Side-chain swaps in a minibinder against a phosphotransferase EIIB domain

A binder at this site must cover exposed nonpolar side chains while also satisfying nearby polar groups, which are costly to bury without a partner. The target is a phosphotransferase system EIIB component type 2/3 domain-containing protein from Bacillota, and the binder is a 93-residue helical miniprotein. All structures and effects on binding described here are computed, and none is measured.

Target sequence: MKKVLIAGGLCGTTMLTAADKIKERCLTRNQEIHVKIQNLWETSYVTPGYDLIIEMFPFFEEEKCPVISGKPFISHIGEKALIEQIVNHLEE

Starting binder sequence: SHERALRIARRAVRSFKRQLDRFEKRIDDLSDKEYKKLRSATKWSRNIYKSFDEYLDADDLTDDDLDEAERNLEDLADSFKRLVERYEELRAQ

A model of the two together, with the target as the first chain:
């Protein structure tokens, strides 16, 4: 089971909605995933052990696992393509 | 109405741009490591503002699209407010 971290500043509706959209798309592809949200304003680092990180607000320049920008979840430009990119990445 | 929803969303985008413009002038010449993160986050927020501005020019947005955009903008503005608060904390040291 793949583990996805949605990481950003505030745990707002945007990050919750992004998590739901990823889970919904993965479900339609029969892909089981675990999605967590982390507010980086409350901590100084990303918790380890994830297969993919979705960056919803800038938090680091170096990483131990793949990071994909979550800007399309906020701006809605390229959101569907981002969801497909995420799901395809998780299937690898 | 759809036109009213679009006007509300566009006003919110302009308001956020003013917040960005004002804060960017304050942090421009700061060199400490913590200020570098604030500048990076501000630049990132500027890029999102430009994407919002572009998105709202689309000609097939639904009322649901506009409602979601407004909610996302509120979350972004709240995150940016926390960024400004962090700056004030660092300045007070």
């Amino acid at each position: 089971m793949k583990k996805v971290l949605i990481a950003g500043g505030l745990c707002g509706t945007t990050m919750l909605t992004a998590a739901d959209k990823i889970k919904e798309r993965c479900l339609t592809r029969n892909q089981e995933i675990h999605v967590k949200i982390q507010n980086l304003w409350e901590t100084s680092y990303v918790t380890p052990g994830y297969d993919l990180i979705i960056e919803m607000f800038p938090f680091f320049e170096e990483e131990k696992c793949p990071v994909i920008s979550g800007k399309p979840f906020i701006s809605h430009i390229g959101e569907k393509a981002l969801i497909e990119q995420i799901v395809n990445h998780l299937e690898e | 109405s759809h036109e009213r929803a679009l006007r509300i969303a566009r006003r919110a985008v302009r308001s956020f741009k003013r917040q960005l413009d004002r804060f960017e002038k304050r942090i421009d010449d700061l060199s400490d490591k913590e200020y570098k993160k604030l500048r990076s986050a501000t630049k990132w927020s500027r890029n999102i503002y430009k994407s919002f501005d572009e998105y709202l020019d689309a000609d097939d947005l639904t009322d649901d699209d506009l409602d979601e955009a407004e909610r996302n903008l509120e979350d972004l503005a709240d995150s940016f407010k926390r960024l400004v608060e962090r700056y004030e904390e660092l300045r007070a040291q």

The binder meets the target through its second and third helices. Each design is made from, and compared with, the best so far, called the reference. Swaps always refer to binder residues.

1. Swapping serine 40 to lysine and serine 79 to aspartate is predicted to be advantageous. On helix 3, Ser79 only rests against target Leu10, whereas Asp79 hydrogen-bonds to the Leu10 backbone and Trp41 and packs against Gly9 and Phe57. Position 40, on helix 2, stays peripheral. The new hydrogen bonds plausibly explain the gain, although neither swap is isolated. This design becomes the reference.

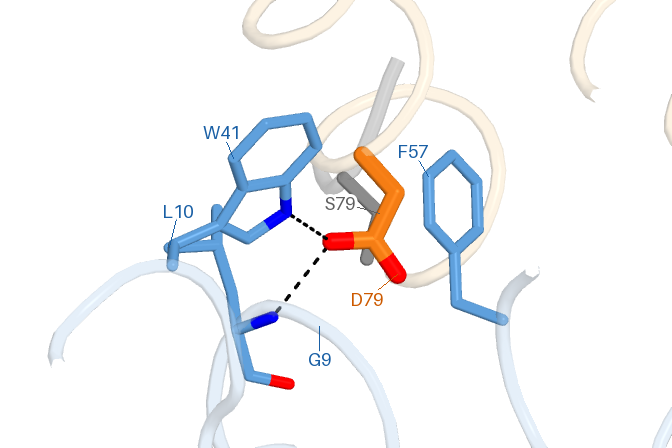
Serine 79 to aspartate, with the old side chain in gray, the new one in orange and target Gly9, Leu10, Trp41 and Phe57 in blue. Only one of the repeated predictions is pictured each time, with dashes for its possible hydrogen bonds; the discussion ignores those that don't recur across predictions.

2. With tryptophan 44 to valine and arginine 82 to leucine, predicted affinity decreases sharply. No reliable complex emerges. In the reference, Trp44 on helix 2 spans target Met56, Phe57, Pro58, Lys71 and Ile74, while Arg82 on helix 3 leans on target Trp41. Valine is probably too small to replace the indole ring.

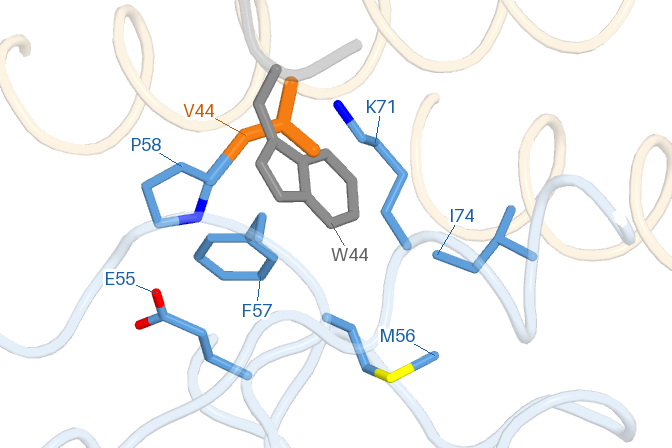
Tryptophan 44 to valine, with target Met56, Phe57, Pro58, Lys71 and Ile74.

3. The combination of lysine 40 to leucine, phenylalanine 52 to arginine and arginine 71 to isoleucine is predicted to be severely damaging. The binder's placement becomes uncertain. Previously, Lys40 grazes target Pro58 and Phe59, Phe52 on helix 2 contacts target Ile74, and Arg71 on helix 3 contacts target Thr13. A charge beside Ile74 may be costly, but the swaps cannot be separated.

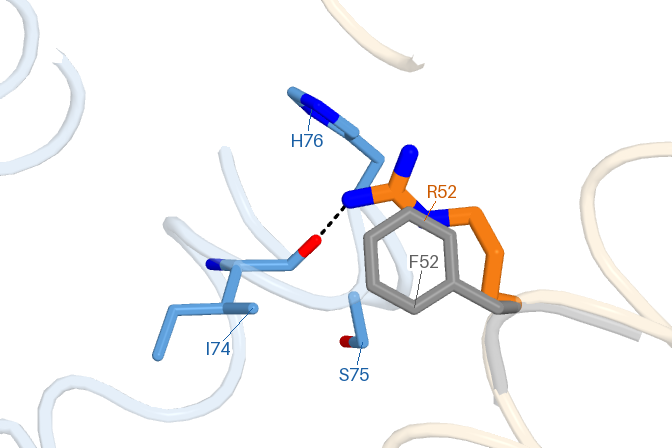
Phenylalanine 52 to arginine, with target Ile74, Ser75 and His76.

4. A design with phenylalanine 52 to tyrosine and glutamate 68 to arginine underperforms in silico. Tyr52 adds a hydrogen bond to the target Ile74 backbone, and Arg68 on helix 3 adds one to target His76. However, the salt bridge from Glu68 to target Lys21 gives way to adjacent positive charges, and binder Asn72 and Asp75 lose backbone hydrogen bonds. These losses appear to outweigh the additions.

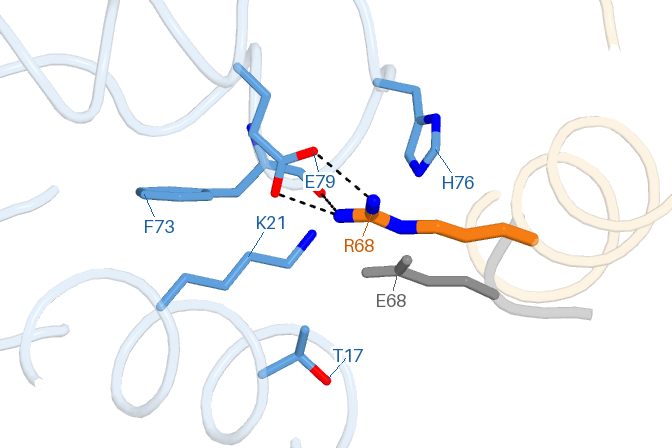
Glutamate 68 to arginine, with target Lys21, His76 and Glu79.

5. Changing asparagine 47 to leucine and aspartate 75 to serine lowers predicted affinity. Position 47, on helix 2, only brushes target Lys71 either way. On helix 3, Asp75 hydrogen-bonds to the target Thr13 and Thr14 backbone and the Thr14 side chain, whereas Ser75 merely contacts target Cys11. The Glu68 salt bridge also disappears. A carboxylate likely suits these donors at the start of a target helix better than a short hydroxyl does.

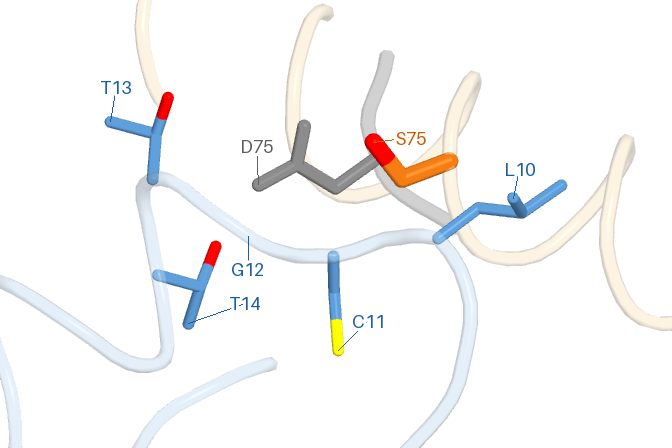
Aspartate 75 to serine, with target Cys11, Gly12, Thr13 and Thr14.

6. Alanine 41 to methionine, paired with asparagine 72 to leucine, comes out far behind in the prediction. No dependable binding mode is found. Ala41 on helix 2 fits against target Phe57 and Pro58, where methionine may be crowded. Asn72 hydrogen-bonds to target Thr14, His76 and the Phe73 and Ile74 backbone, which a leucine side chain cannot do.

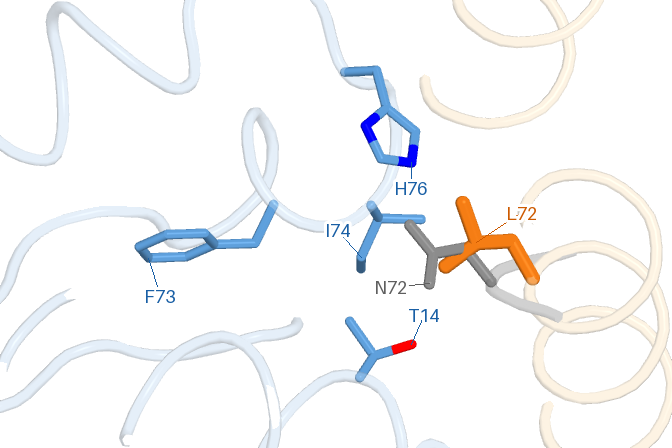
Asparagine 72 to leucine, with target Thr14, Phe73, Ile74 and His76.

7. Predicted affinity increases with lysine 37 to arginine and phenylalanine 52 to methionine. On helix 2, Lys37 packs against target Phe60, whereas Arg37 only skims Pro58, Phe59 and Glu61. Position 52 shifts from target Ile74 to Ser75. These contacts do not explain the gain. Both swaps enter the reference.

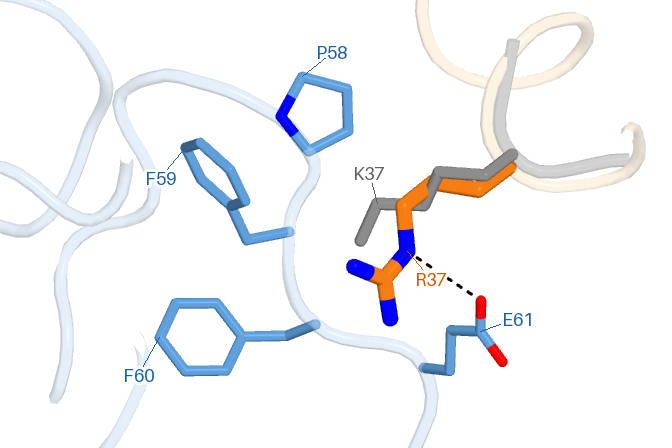
Lysine 37 to arginine, with target Pro58, Phe59, Phe60 and Glu61.

8. Isoleucine 48 to asparagine together with aspartate 79 to serine is predicted to be highly damaging. The complex cannot be modelled with confidence. The swaps remove a nonpolar helix 2 side chain from target Lys71 and Ile74, and the carboxylate that engages target Leu10 and Trp41. Since the starting design docks with Ser79, losing Ile48 probably contributes.

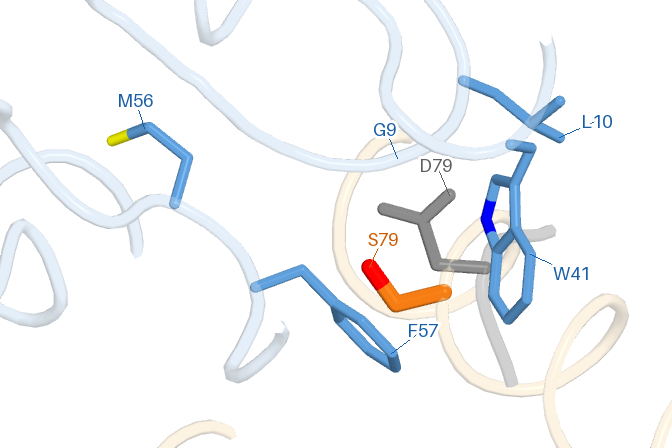
Aspartate 79 to serine, laid onto the earlier design's pose, with target Gly9, Leu10, Trp41 and Phe57.

9. Swapping methionine 52 to phenylalanine and aspartate 79 to valine reduces predicted affinity greatly. The binder's position is again unresolved. Met52 had contacted target Ser75, but earlier references accommodate Phe52. Suspicion therefore falls on valine, whose side chain cannot hydrogen-bond to the target Leu10 backbone or Trp41.

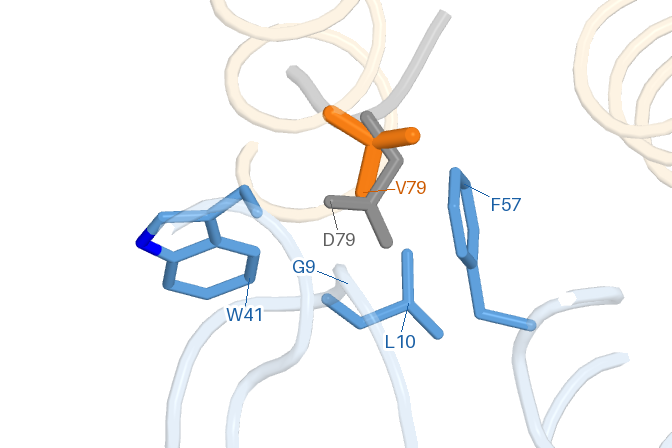
Aspartate 79 to valine, with target Gly9, Leu10, Trp41 and Phe57.

10. Arginine 37 to methionine, arginine 71 to asparagine and arginine 86 to lysine are together predicted to be tolerated, with essentially no change. Met37 settles against target Phe59, position 71 still grazes target Thr13 and Thr14, and Lys86 on helix 3 just reaches target Trp41. The replaced arginines make little contact, which may explain the tolerance. The reference stands.

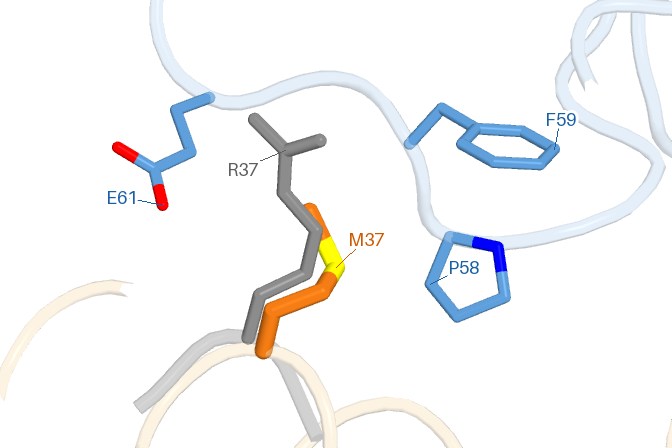
Arginine 37 to methionine, with target Pro58, Phe59 and Glu61.

11. The pairing of serine 45 to tryptophan with arginine 82 to leucine comes out behind in the prediction. Trp45 on helix 2 packs against target Phe57, which serine hardly reaches, and Leu82 adds target Leu10 to its Trp41 contact. The added packing leaves the loss unexplained. Leu82 does permit docking here, which points to Val44 as the larger problem in design 2.

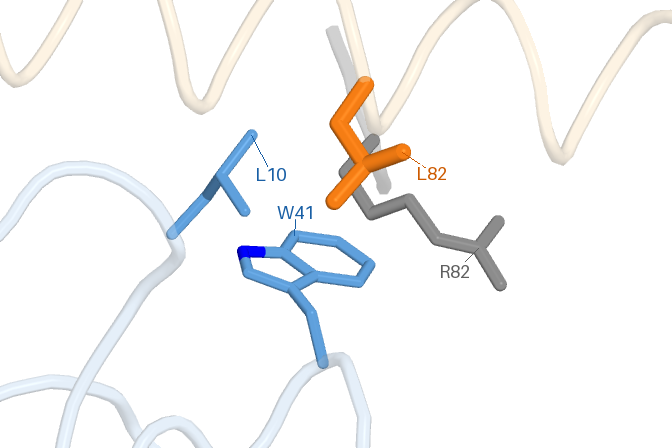
Arginine 82 to leucine, with target Leu10 and Trp41.

12. With tyrosine 55 to valine and aspartate 75 to threonine, the design underperforms badly in silico. No credible arrangement results. The swaps remove a helix 2 ring from target His76 and Ile77, and the carboxylate from target Thr13 and Thr14. Either loss could matter, and the result agrees with that for Ser75.

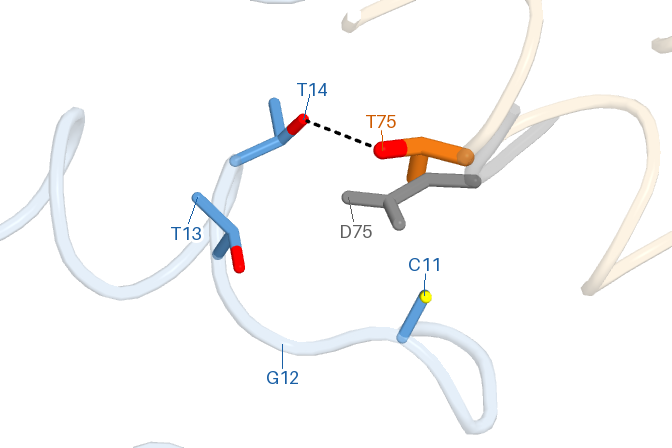
Aspartate 75 to threonine, with target Cys11, Gly12, Thr13 and Thr14.

13. Predicted affinity decreases with tyrosine 55 to phenylalanine and asparagine 72 to aspartate. Phe55 retains the packing on target His76 and Ile77. Asp72 keeps hydrogen bonds to target Thr14 and His76 but loses those to the Phe73 and Ile74 backbone. Despite contacts gained elsewhere, the site seems to need asparagine's amide, which can donate to backbone carbonyls.

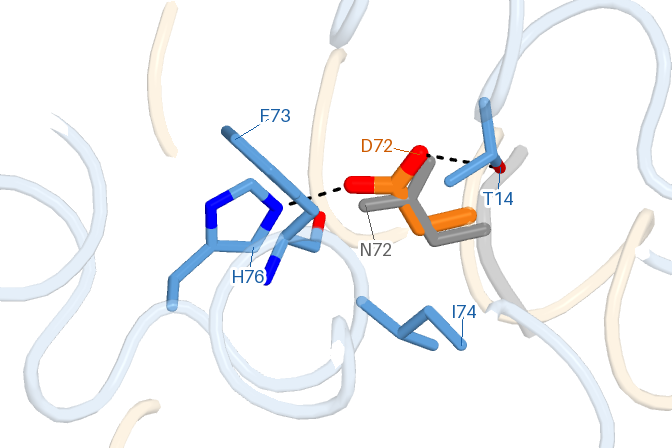
Asparagine 72 to aspartate, with target Thr14, Phe73, Ile74 and His76.

14. A design carrying asparagine 47 to glutamate and alanine 69 to leucine outperforms the reference in silico. A hydrogen bond from Asn47 to target Lys71 becomes a salt bridge, and Leu69 on helix 3 packs against target His76, which alanine scarcely meets. Binder Met52 and Glu54 also gain contact with target Ile74 and Ile77, respectively. Charge pairing and fuller packing may both help, and both swaps are kept.

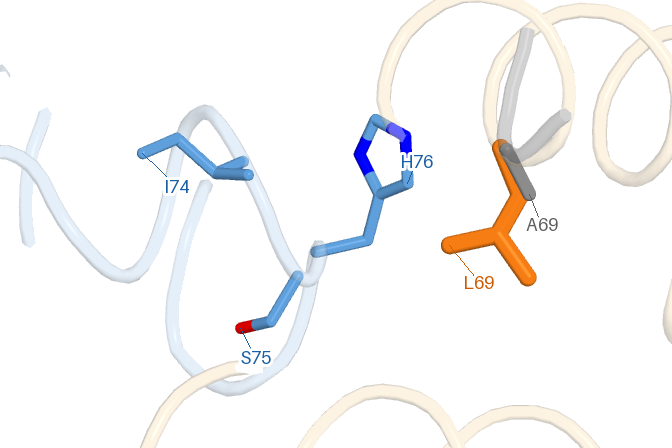
Alanine 69 to leucine, with target Ile74, Ser75 and His76.

15. Arginine 10 to lysine, arginine 37 to lysine and alanine 58 to glutamine come out ahead in the prediction. Position 10, on helix 1, makes no lasting target contact, and Gln58, in a loop, only brushes target Ile77. Lys37 gives up the hydrogen bond to the target Phe59 backbone and the salt bridge to Glu61 that Arg37 makes in the reference. Binder Leu83 gains packing on Phe59, but the contacts offer no clear explanation. This design becomes the reference.

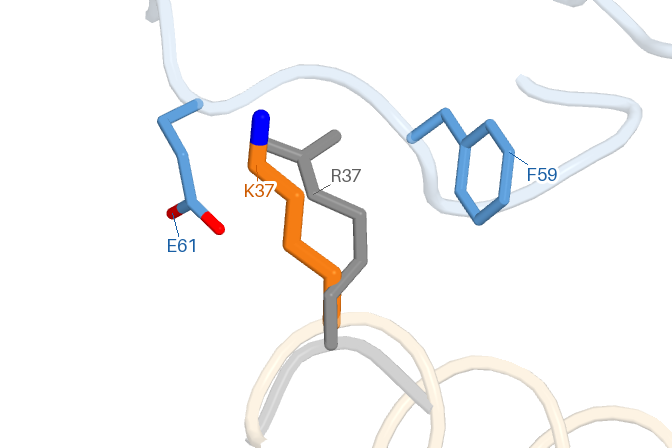
Arginine 37 to lysine, with target Phe59 and Glu61.

16. Combining isoleucine 48 to alanine, tyrosine 55 to phenylalanine and aspartate 79 to serine is predicted to be strongly damaging. Ala48 no longer reaches target Ile74, while Phe55 keeps its contacts. Ser79 trades hydrogen bonds with target Leu10 and Trp41 for ones with the Gly9 and Cys11 backbone. Binder Glu54, Leu69 and Asn72 also lose packing, and gains elsewhere evidently do not compensate. As in design 8, positions 48 and 79 change together, so their shares are unknown.

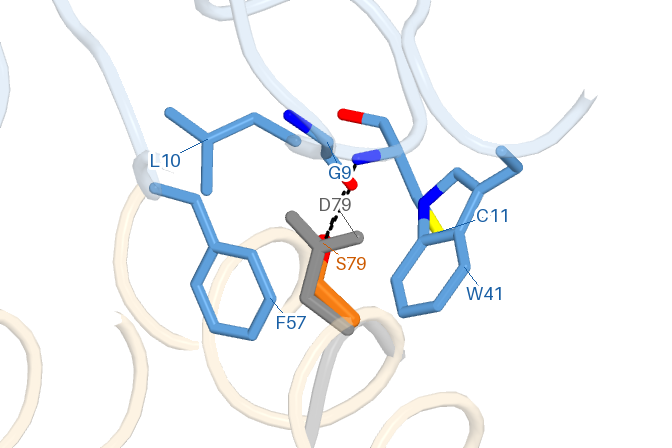
Aspartate 79 to serine, with target Gly9, Leu10, Cys11, Trp41 and Phe57.

Design 15 is the best overall, with a confidently modelled interface and predicted binding far better than at the start. It carries Lys10, Lys40, Glu47, Met52, Gln58, Leu69 and Asp79, with position 37 back to its original lysine.

Final binder sequence: SHERALRIAKRAVRSFKRQLDRFEKRIDDLSDKEYKKLRKATKWSREIYKSMDEYLDQDDLTDDDLDELERNLEDLADDFKRLVERYEELRAQ

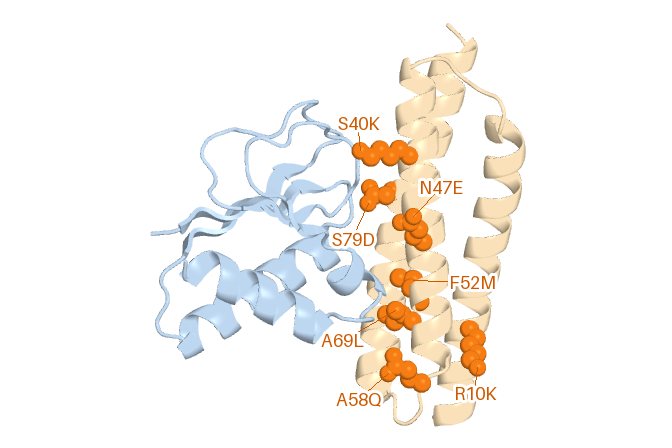
The final complex, with the target in pale blue, the binder in pale orange and side chains that differ from the start as orange spheres.

Although every design combines swaps, the predictions favor a consistent pattern. On binder helix 2, they favor a large aromatic at 44 over target Met56 to Pro58, a small residue at 41, nonpolar bulk at 48 and 52 near target Ile74, and tyrosine at 55 against target His76 and Ile77. On helix 3, they favor carboxylates at 75 and 79 facing the target's Gly9 to Thr14 segment, an amide at 72 for the Phe73 and Ile74 backbone, and leucine at 69 against His76. Glutamates at binder positions 47 and 68 complement target Lys71 and Lys21. The predictions disfavor shrinking Trp44 or Ile48, replacing Asn72, Asp75 or Asp79, and placing positive charge beside target Lys21.